# Redesigning a nanobody against a RelE/StbE toxin

The target is a type II toxin-antitoxin system mRNA interferase toxin of the RelE/StbE family, from the Patescibacteria group.

Target sequence: MHLRTLTVRLKMSSIKSKRIEFTNLFNKQRDSAPLDVKIAFRDALELFLEHPTHAALRNHTLAGKYAGVHSIDVTADWRALYRKESEQIIFVALGTHAELYG

Starting nanobody, numbered sequentially along the chain: QVQLVESGGALVQPGGSLRLSCAASGFTVRTSILRWYRQAPGKEREWVAGMYPFLNVTSYEDSVKGRFTISRDDARNTVYLQMNSLKPEDTAVYYCNVNINGNYWGQGTQVTVSS

The two are predicted to dock like this:
Amino acid sequence: MHLRTLTVRLKMSSIKSKRIEFTNLFNKQRDSAPLDVKIAFRDALELFLEHPTHAALRNHTLAGKYAGVHSIDVTADWRALYRKESEQIIFVALGTHAELYG
Amino acid sequence: QVQLVESGGALVQPGGSLRLSCAASGFTVRTSILRWYRQAPGKEREWVAGMYPFLNVTSYEDSVKGRFTISRDDARNTVYLQMNSLKPEDTAVYYCNVNINGNYWGQGTQVTVSS
């Protein structure tokens, strides 16, 4: 399974830039998601790039077996999971709360 | 083709208010991620406000939060920036932006806040 990468840099003049990457699994999950979830993720990603801590994202670190993984809200039920590394952010999963945690 | 045309920039005194308009064509504002940026002389362009329609969220840079409001009029296909309690630090050229498979920009409108 290959890691597919879309490199996006934040363009804000005074803010650090990080490379955004998507795993093959994430891309498969996004491709199979309902259209409204795909569009909501577009919005969530764009908000995340400007304001990763915006309250609407409920951005938080997961615990236990998901240590080192972060979650942001996409819709009421859908979540995007990512890992934060020194020079990059890697989205690793997209799914409903039940699919990801249940 | 995508076009954005800003208007409404003016010279105003500190404490004043101004509403900027951004007439859009070639796409619908209702479903688009819409942003305002500004650029002061000798500085880099900085983000001011954003509208994320499928999240139903508006977001603002800290220095303008509570003073500026982004909104849209779907029937007129127009984006607005209402600016209240203006300060000299708000002096800049203001740009409307949309991201549709890439960023599109207007030509900008000058806002000058000076006594």
């Amino acid at each position: 399974m290959h890691l597919r990468t879309l490199t996006v840099r934040l363009k804000m003049s005074s803010i650090k830039s990080k490379r955004i990457e998507f795993t093959n699994l994430f891309n498969k999950q996004r491709d199979s998601a309902p259209l409204d979830v795909k569009i909501a993720f577009r919005d969530a990603l764009e908000l995340f790039l400007e304001h990763p801590t915006h309250a609407a994202l409920r951005n938080h670190t997961l615990a236990g077996k998901y240590a080192g993984v972060h979650s942001i809200d996409v819709t009421a039920d859908w979540r995007a999971l990512y890992r934060k590394e020194s020079e990059q952010i890697i989205f690793v999963a997209l799914g409903t709360h039940a699919e990801l945690y249940g | 083709q995508v076009q954005l045309v800003e208007s409404g920039g003016a010279l105003v005194q500190p404490g004043g208010s101004l509403r900027l308009s951004c007439a859009a064509s070639g796409f619908t504002v209702r479903t688009s991620i819409l942003r305002w940026y500004r650029q002061a002389p000798g500085k880099e362009r900085e983000w001011v406000a954003g509208m994320y329609p499928f999240l139903n969220v508006t977001s603002y840079e800290d220095s303008v939060k509570g003073r500026f409001t982004i909104s849209r009029d779907d029937a007129r296909n127009t984006v607005y920036l209402q600016m209240n309690s203006l300060k000299p630090e708000d002096t800049a050229v203001y740009y409307c932006n949309v991201n549709i498979n890439g960023n599109y920009w207007g030509q900008g409108t000058q806002v000058t806040v000076s006594s």

Every structure and binding effect here is computed rather than measured.

## Round 1

With L to N at position 55 and N to E at position 99, binding would probably be badly compromised. The nanobody's L55, in CDR2, rests against target D43, A44 and L47, while N99, in CDR3, hydrogen-bonds to target E46. The variant has no reliable docking. Lost hydrophobic contact or repulsion from E46 could be responsible.

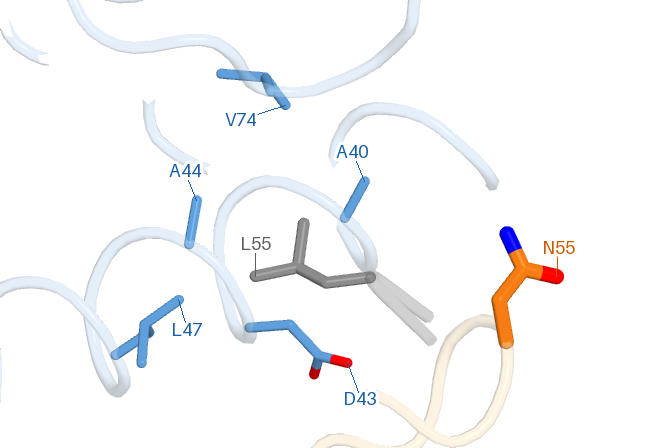
L to N at position 55, overlaid on the earlier pose near target D43, A44 and L47, with the old side chain gray, the new one orange and target residues blue. The close-ups each come from a single predicted structure, whose polar contacts are dashed; the text follows the consensus of the predictions, so the two can differ.

## Round 2

Honestly, T to S at position 31 with I to N at position 33 looks like a big step backward in predicted binding. In CDR1, T31 makes a backbone hydrogen bond to target R42, and I33 lies across R42, D43 and E46. The variant's position is uncertain. Serine keeps the same backbone, so I33 is the likelier loss.

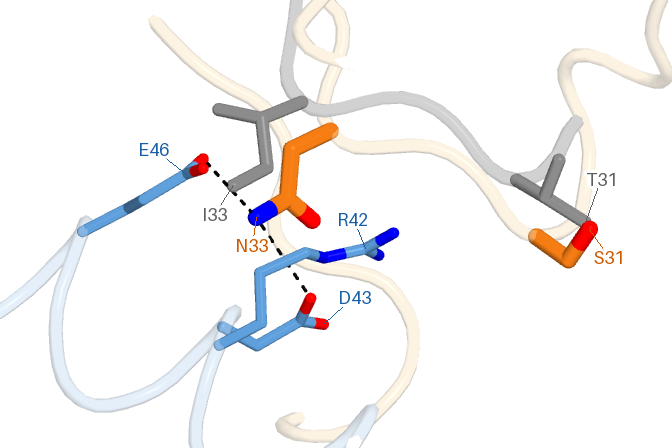
T to S at position 31 and I to N at position 33, with target R42, D43 and E46.

## Round 3

The mutant with P to R at position 53 and N to S at position 103 should bind far less avidly than the running best. P53 only grazes target R42 and D43, and N103 has no lasting contact. No dependable complex emerges, perhaps because proline helps shape CDR2.

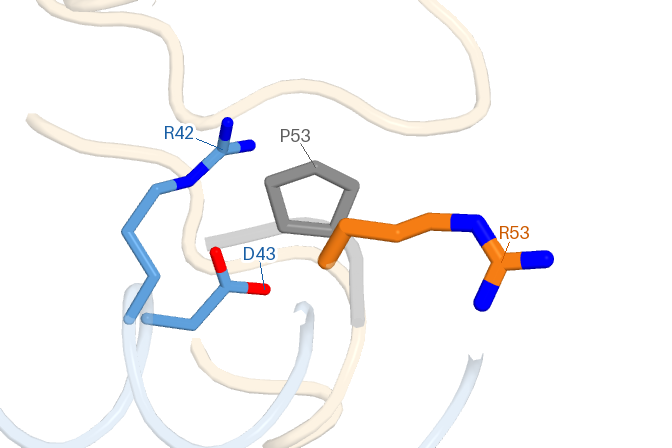
P to R at position 53, with target R42 and D43.

## Round 4

The sequence containing S to R at position 59 is predicted to bind much more loosely. This CDR2 serine brushes target L47, H51 and H54. The arginine variant cannot be placed reliably, suggesting little room for a long, charged side chain.

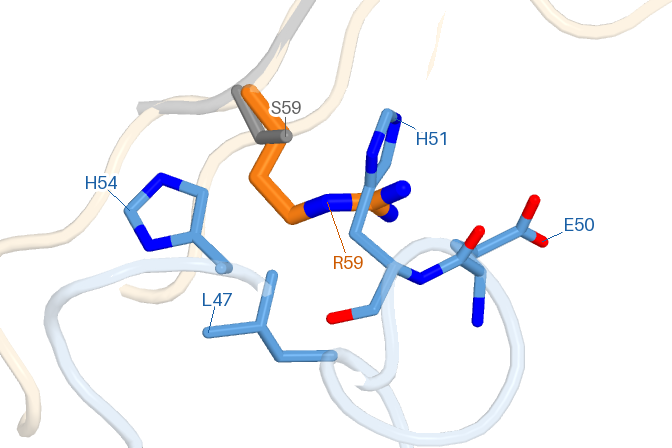
S to R at position 59, overlaid on the earlier pose near target L47, H51 and H54.

## Round 5

If F to L at position 54 and V to Y at position 57 were made, binding would probably suffer greatly. The nanobody's F54 covers target I39, R42 and D43, and V57 meets target L47 and H54. With no trustworthy model of the variant, neither substitution can be singled out.

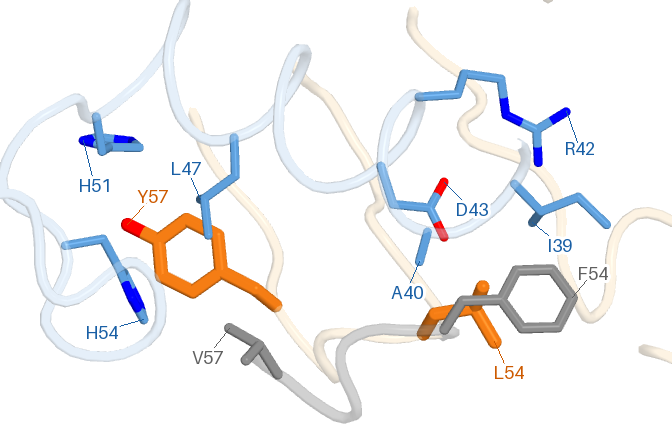
F to L at position 54 and V to Y at position 57, with target I39, R42, D43, L47 and H54.

## Round 6

V to Q at position 57 with N to D at position 103 looks like a wash in the predictions. Q57 keeps target H54 and trades L47 for A56, while D103 just reaches target K11. The trade appears roughly even, and the starting design remains the running best.

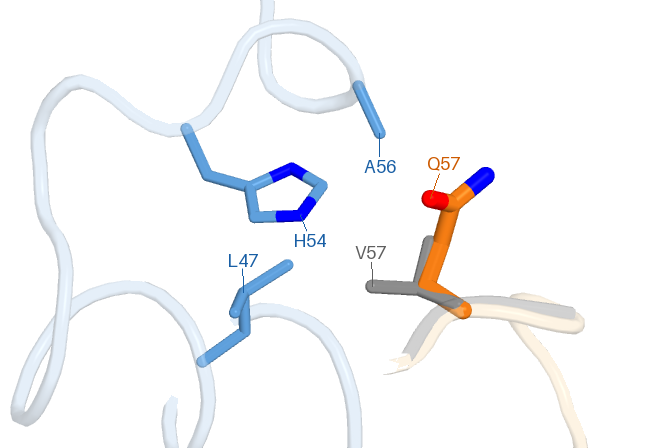
V to Q at position 57, with target L47, H54 and A56.

## Round 7

On its own, L to N at position 55 should bind far less avidly than the running best. The docking again becomes uncertain, so this half of round 1 is enough to do the damage. Polar asparagine probably cannot replace leucine against the hydrophobic A44 and L47 of the target helix.

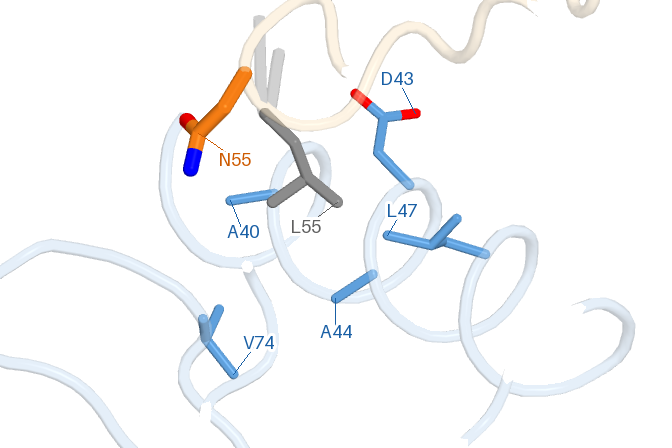
L to N at position 55, with target A40, D43, A44, L47 and V74.

## Round 8

The sequence containing I to Q at position 33 and Y to L at position 52 is expected to bind much more loosely. I33 and CDR2's Y52 together cover target R42, D43, E46 and L47. No convincing arrangement survives, possibly because both lose their fit to the helix.

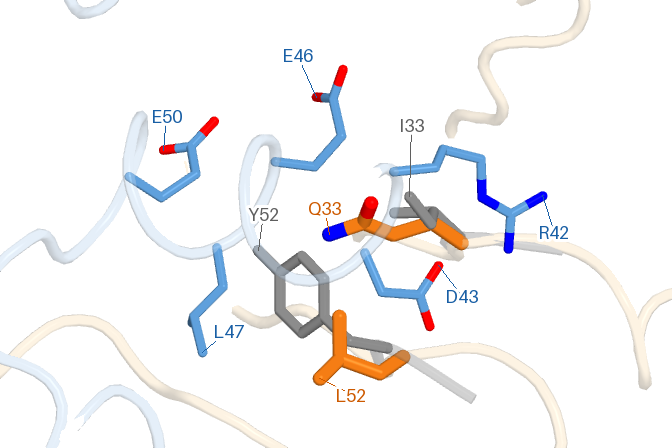
I to Q at position 33 and Y to L at position 52, overlaid on the earlier pose near target R42, D43, E46 and L47.

## Round 9

With F to A at position 54, binding would probably improve. Alanine gives up target R42 but keeps I39, D43 and the backbone hydrogen bond to D43, although the nanobody's L55 loses its own such bond. Fewer contacts do not explain a gain, but a small side chain may let CDR2 settle more comfortably. This becomes the running best.

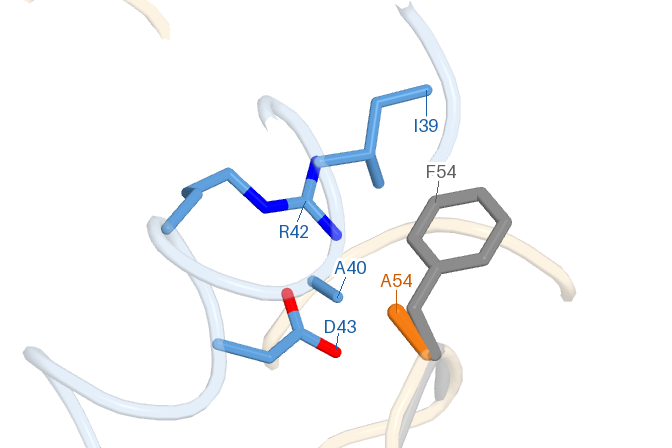
F to A at position 54, with target I39, A40, R42 and D43.

## Round 10

Honestly, L to M at position 34 looks like a wash for predicted binding. Neither side chain at this CDR1 position engages the target consistently, and the substitution is not kept.

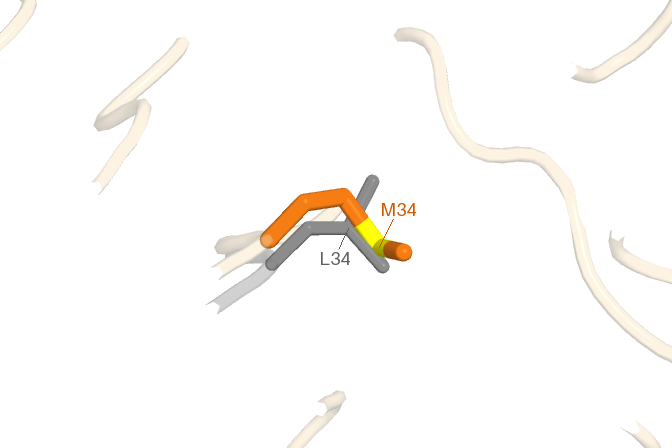
L to M at position 34, with no target residue close enough to draw.

## Round 11

The mutant with P to R at position 53 and S to N at position 59 should bind far less avidly. In the running best, S59 hydrogen-bonds to target H51, and P53 skims R42 and D43. The variant's placement is unresolved. Arginine at 53 also featured in round 3, making it a suspect, though it is never tested alone.

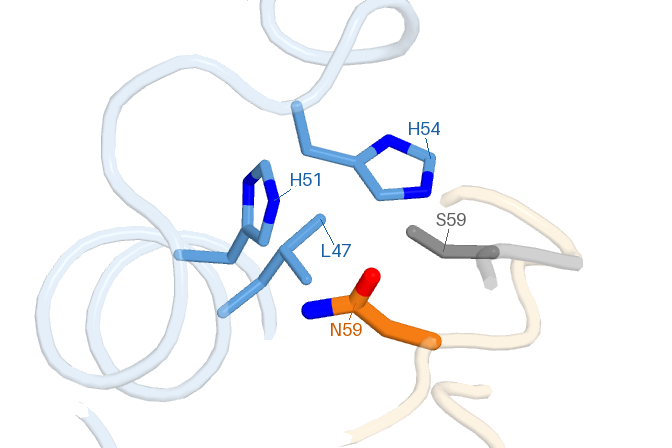
S to N at position 59, with target L47, H51 and H54.

## Round 12

The sequence containing L to Y at position 55 is predicted to bind much more loosely. Tyrosine keeps leucine's partners, reaches target A56, L57, D73 and V74, and hydrogen-bonds to the backbones of A56 and D73. Its own backbone bonds to D43. Meanwhile, the nanobody's R35 loses its bond to the backbone of target E46. The added contacts do not explain the drop, though the ring may shift the nanobody's seating.

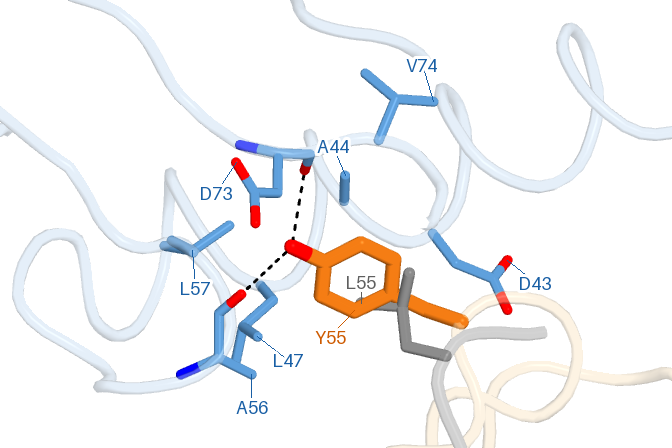
L to Y at position 55, with target D43, A44, L47, A56, L57, D73 and V74.

## Round 13

If I to E at position 33 and V to M at position 57 were made, binding would probably be severely compromised. The variant finds no settled position. Glutamate would put a negative charge beside target D43 and E46, a plausible problem, though replacing V57 against target L47 and H54 may also matter.

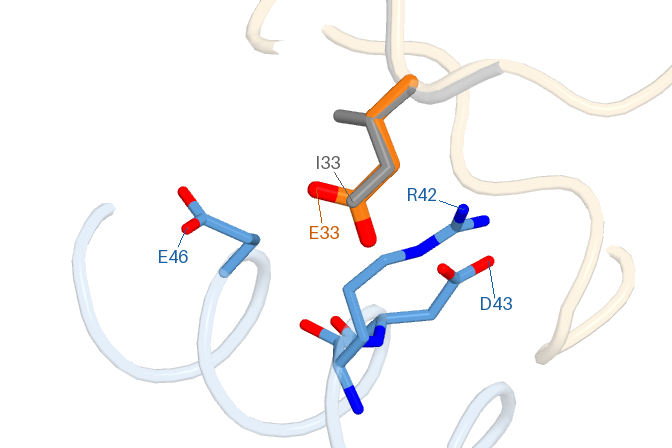
I to E at position 33, overlaid on the earlier pose near target R42, D43 and E46.

## Round 14

R to K at position 35 with Y to V at position 52 looks like a major step backward in the predictions. CDR1's R35 forms a salt bridge with target E46, and Y52 spans D43, E46 and L47. The new docking is unreliable. Lysine preserves the charge, whereas valine probably covers much less of the helix than tyrosine.

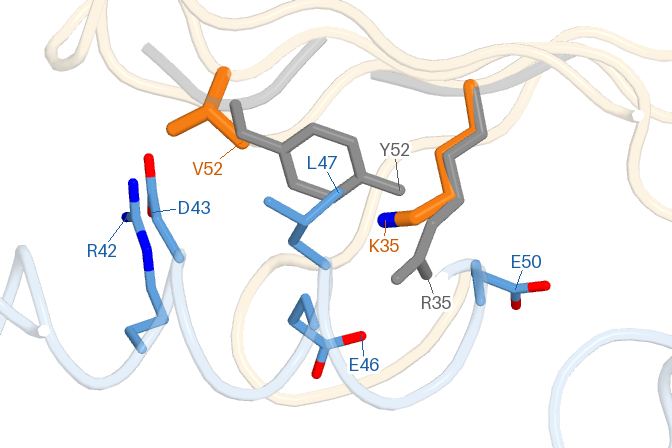
R to K at position 35 and Y to V at position 52, overlaid on the earlier pose near target D43, E46, L47 and E50.

## Round 15

The mutant with R to K at position 35 and N to H at position 99 should bind more avidly than the running best. K35 loses arginine's bond to the E46 backbone but forms salt bridges with both target E46 and E50. H99 leans on E46, which N99 by now only grazes. The nanobody's W47 gains target H51, while its T58 loses a backbone bond to target H54.

Fuller engagement of the two glutamates may explain the gain, though neither substitution is isolated. Both are carried forward, and lysine's acceptability here points to Y52 as the costly loss in round 14.

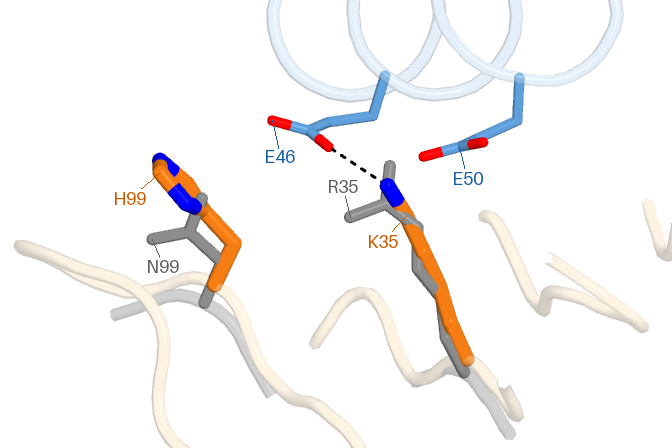
R to K at position 35 and N to H at position 99, with target E46 and E50.

## Round 16

The sequence containing L to M at position 55 is expected to bind much more loosely. Methionine keeps target D43, A44 and L47 but exchanges A40 for L57. The nanobody's V57 loses target H54, while A54 gains target A40 and H99 bonds to E46. With asparagine and tyrosine also faring poorly, leucine's branched shape seems to matter as well as its hydrophobicity.

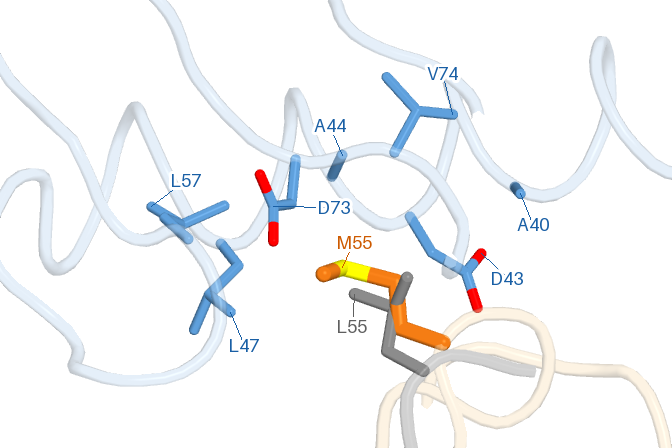
L to M at position 55, with target A40, D43, A44, L47 and L57.

## Round 17

With L to M at position 34 and S to A at position 59, binding would probably improve. M34 stays out of steady contact, and A59 gives up serine's hydrogen bond to target H51, only brushing L47 and H54. The nanobody's A54 gains target A40, while V57 loses L47 and H54.

These contacts do not readily explain the gain. Methionine alone made little difference in round 10, which hints at alanine, but that was a different background. Both substitutions are kept.

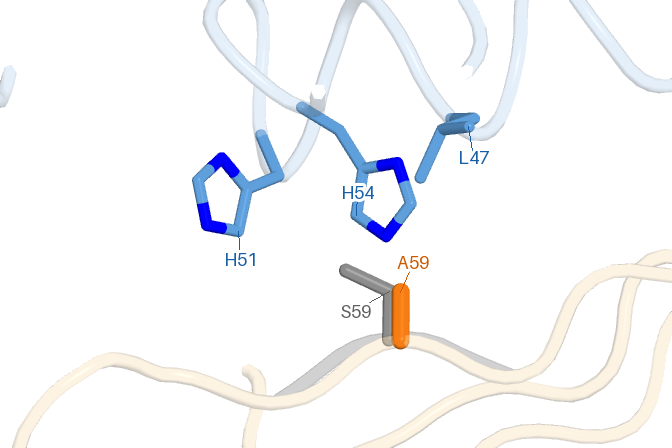
S to A at position 59, with target L47, H51 and H54.

## What this target wants

The overall best design carries M34, K35, A54, A59 and H99. It is predicted to bind far better than the start, with a confidently modelled interface.

Final sequence: QVQLVESGGALVQPGGSLRLSCAASGFTVRTSIMKWYRQAPGKEREWVAGMYPALNVTAYEDSVKGRFTISRDDARNTVYLQMNSLKPEDTAVYYCNVHINGNYWGQGTQVTVSS

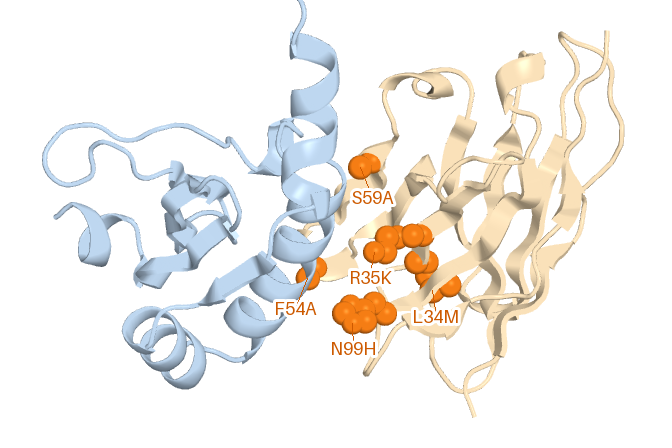
The final complex, with the target pale blue, the nanobody pale orange and side chains that differ from the start as orange spheres.

The predictions favor close-fitting coverage of the target helix from I39 to E50. On the nanobody, that means isoleucine at 33 over target R42, D43 and E46, tyrosine at 52 over D43, E46 and L47, and leucine at 55 over A40, D43, A44 and L47. The backbones of T31 and A54 add hydrogen bonds to target R42 and D43.

They also favor positive or hydrogen-bonding partners for target E46 and E50. K35 bridges both, H99 bonds to E46, and the framework's Y37 bonds to E50, with W47 resting against target E50 and H51. Small side chains suit nanobody positions 54 and 59.

The clearest things to avoid are replacing L55 and putting arginine at 59. Paired substitutions also argue, less directly, against polar or acidic residues at 33, smaller residues at 52 and arginine at 53. Extra contacts alone do not guarantee better predicted binding.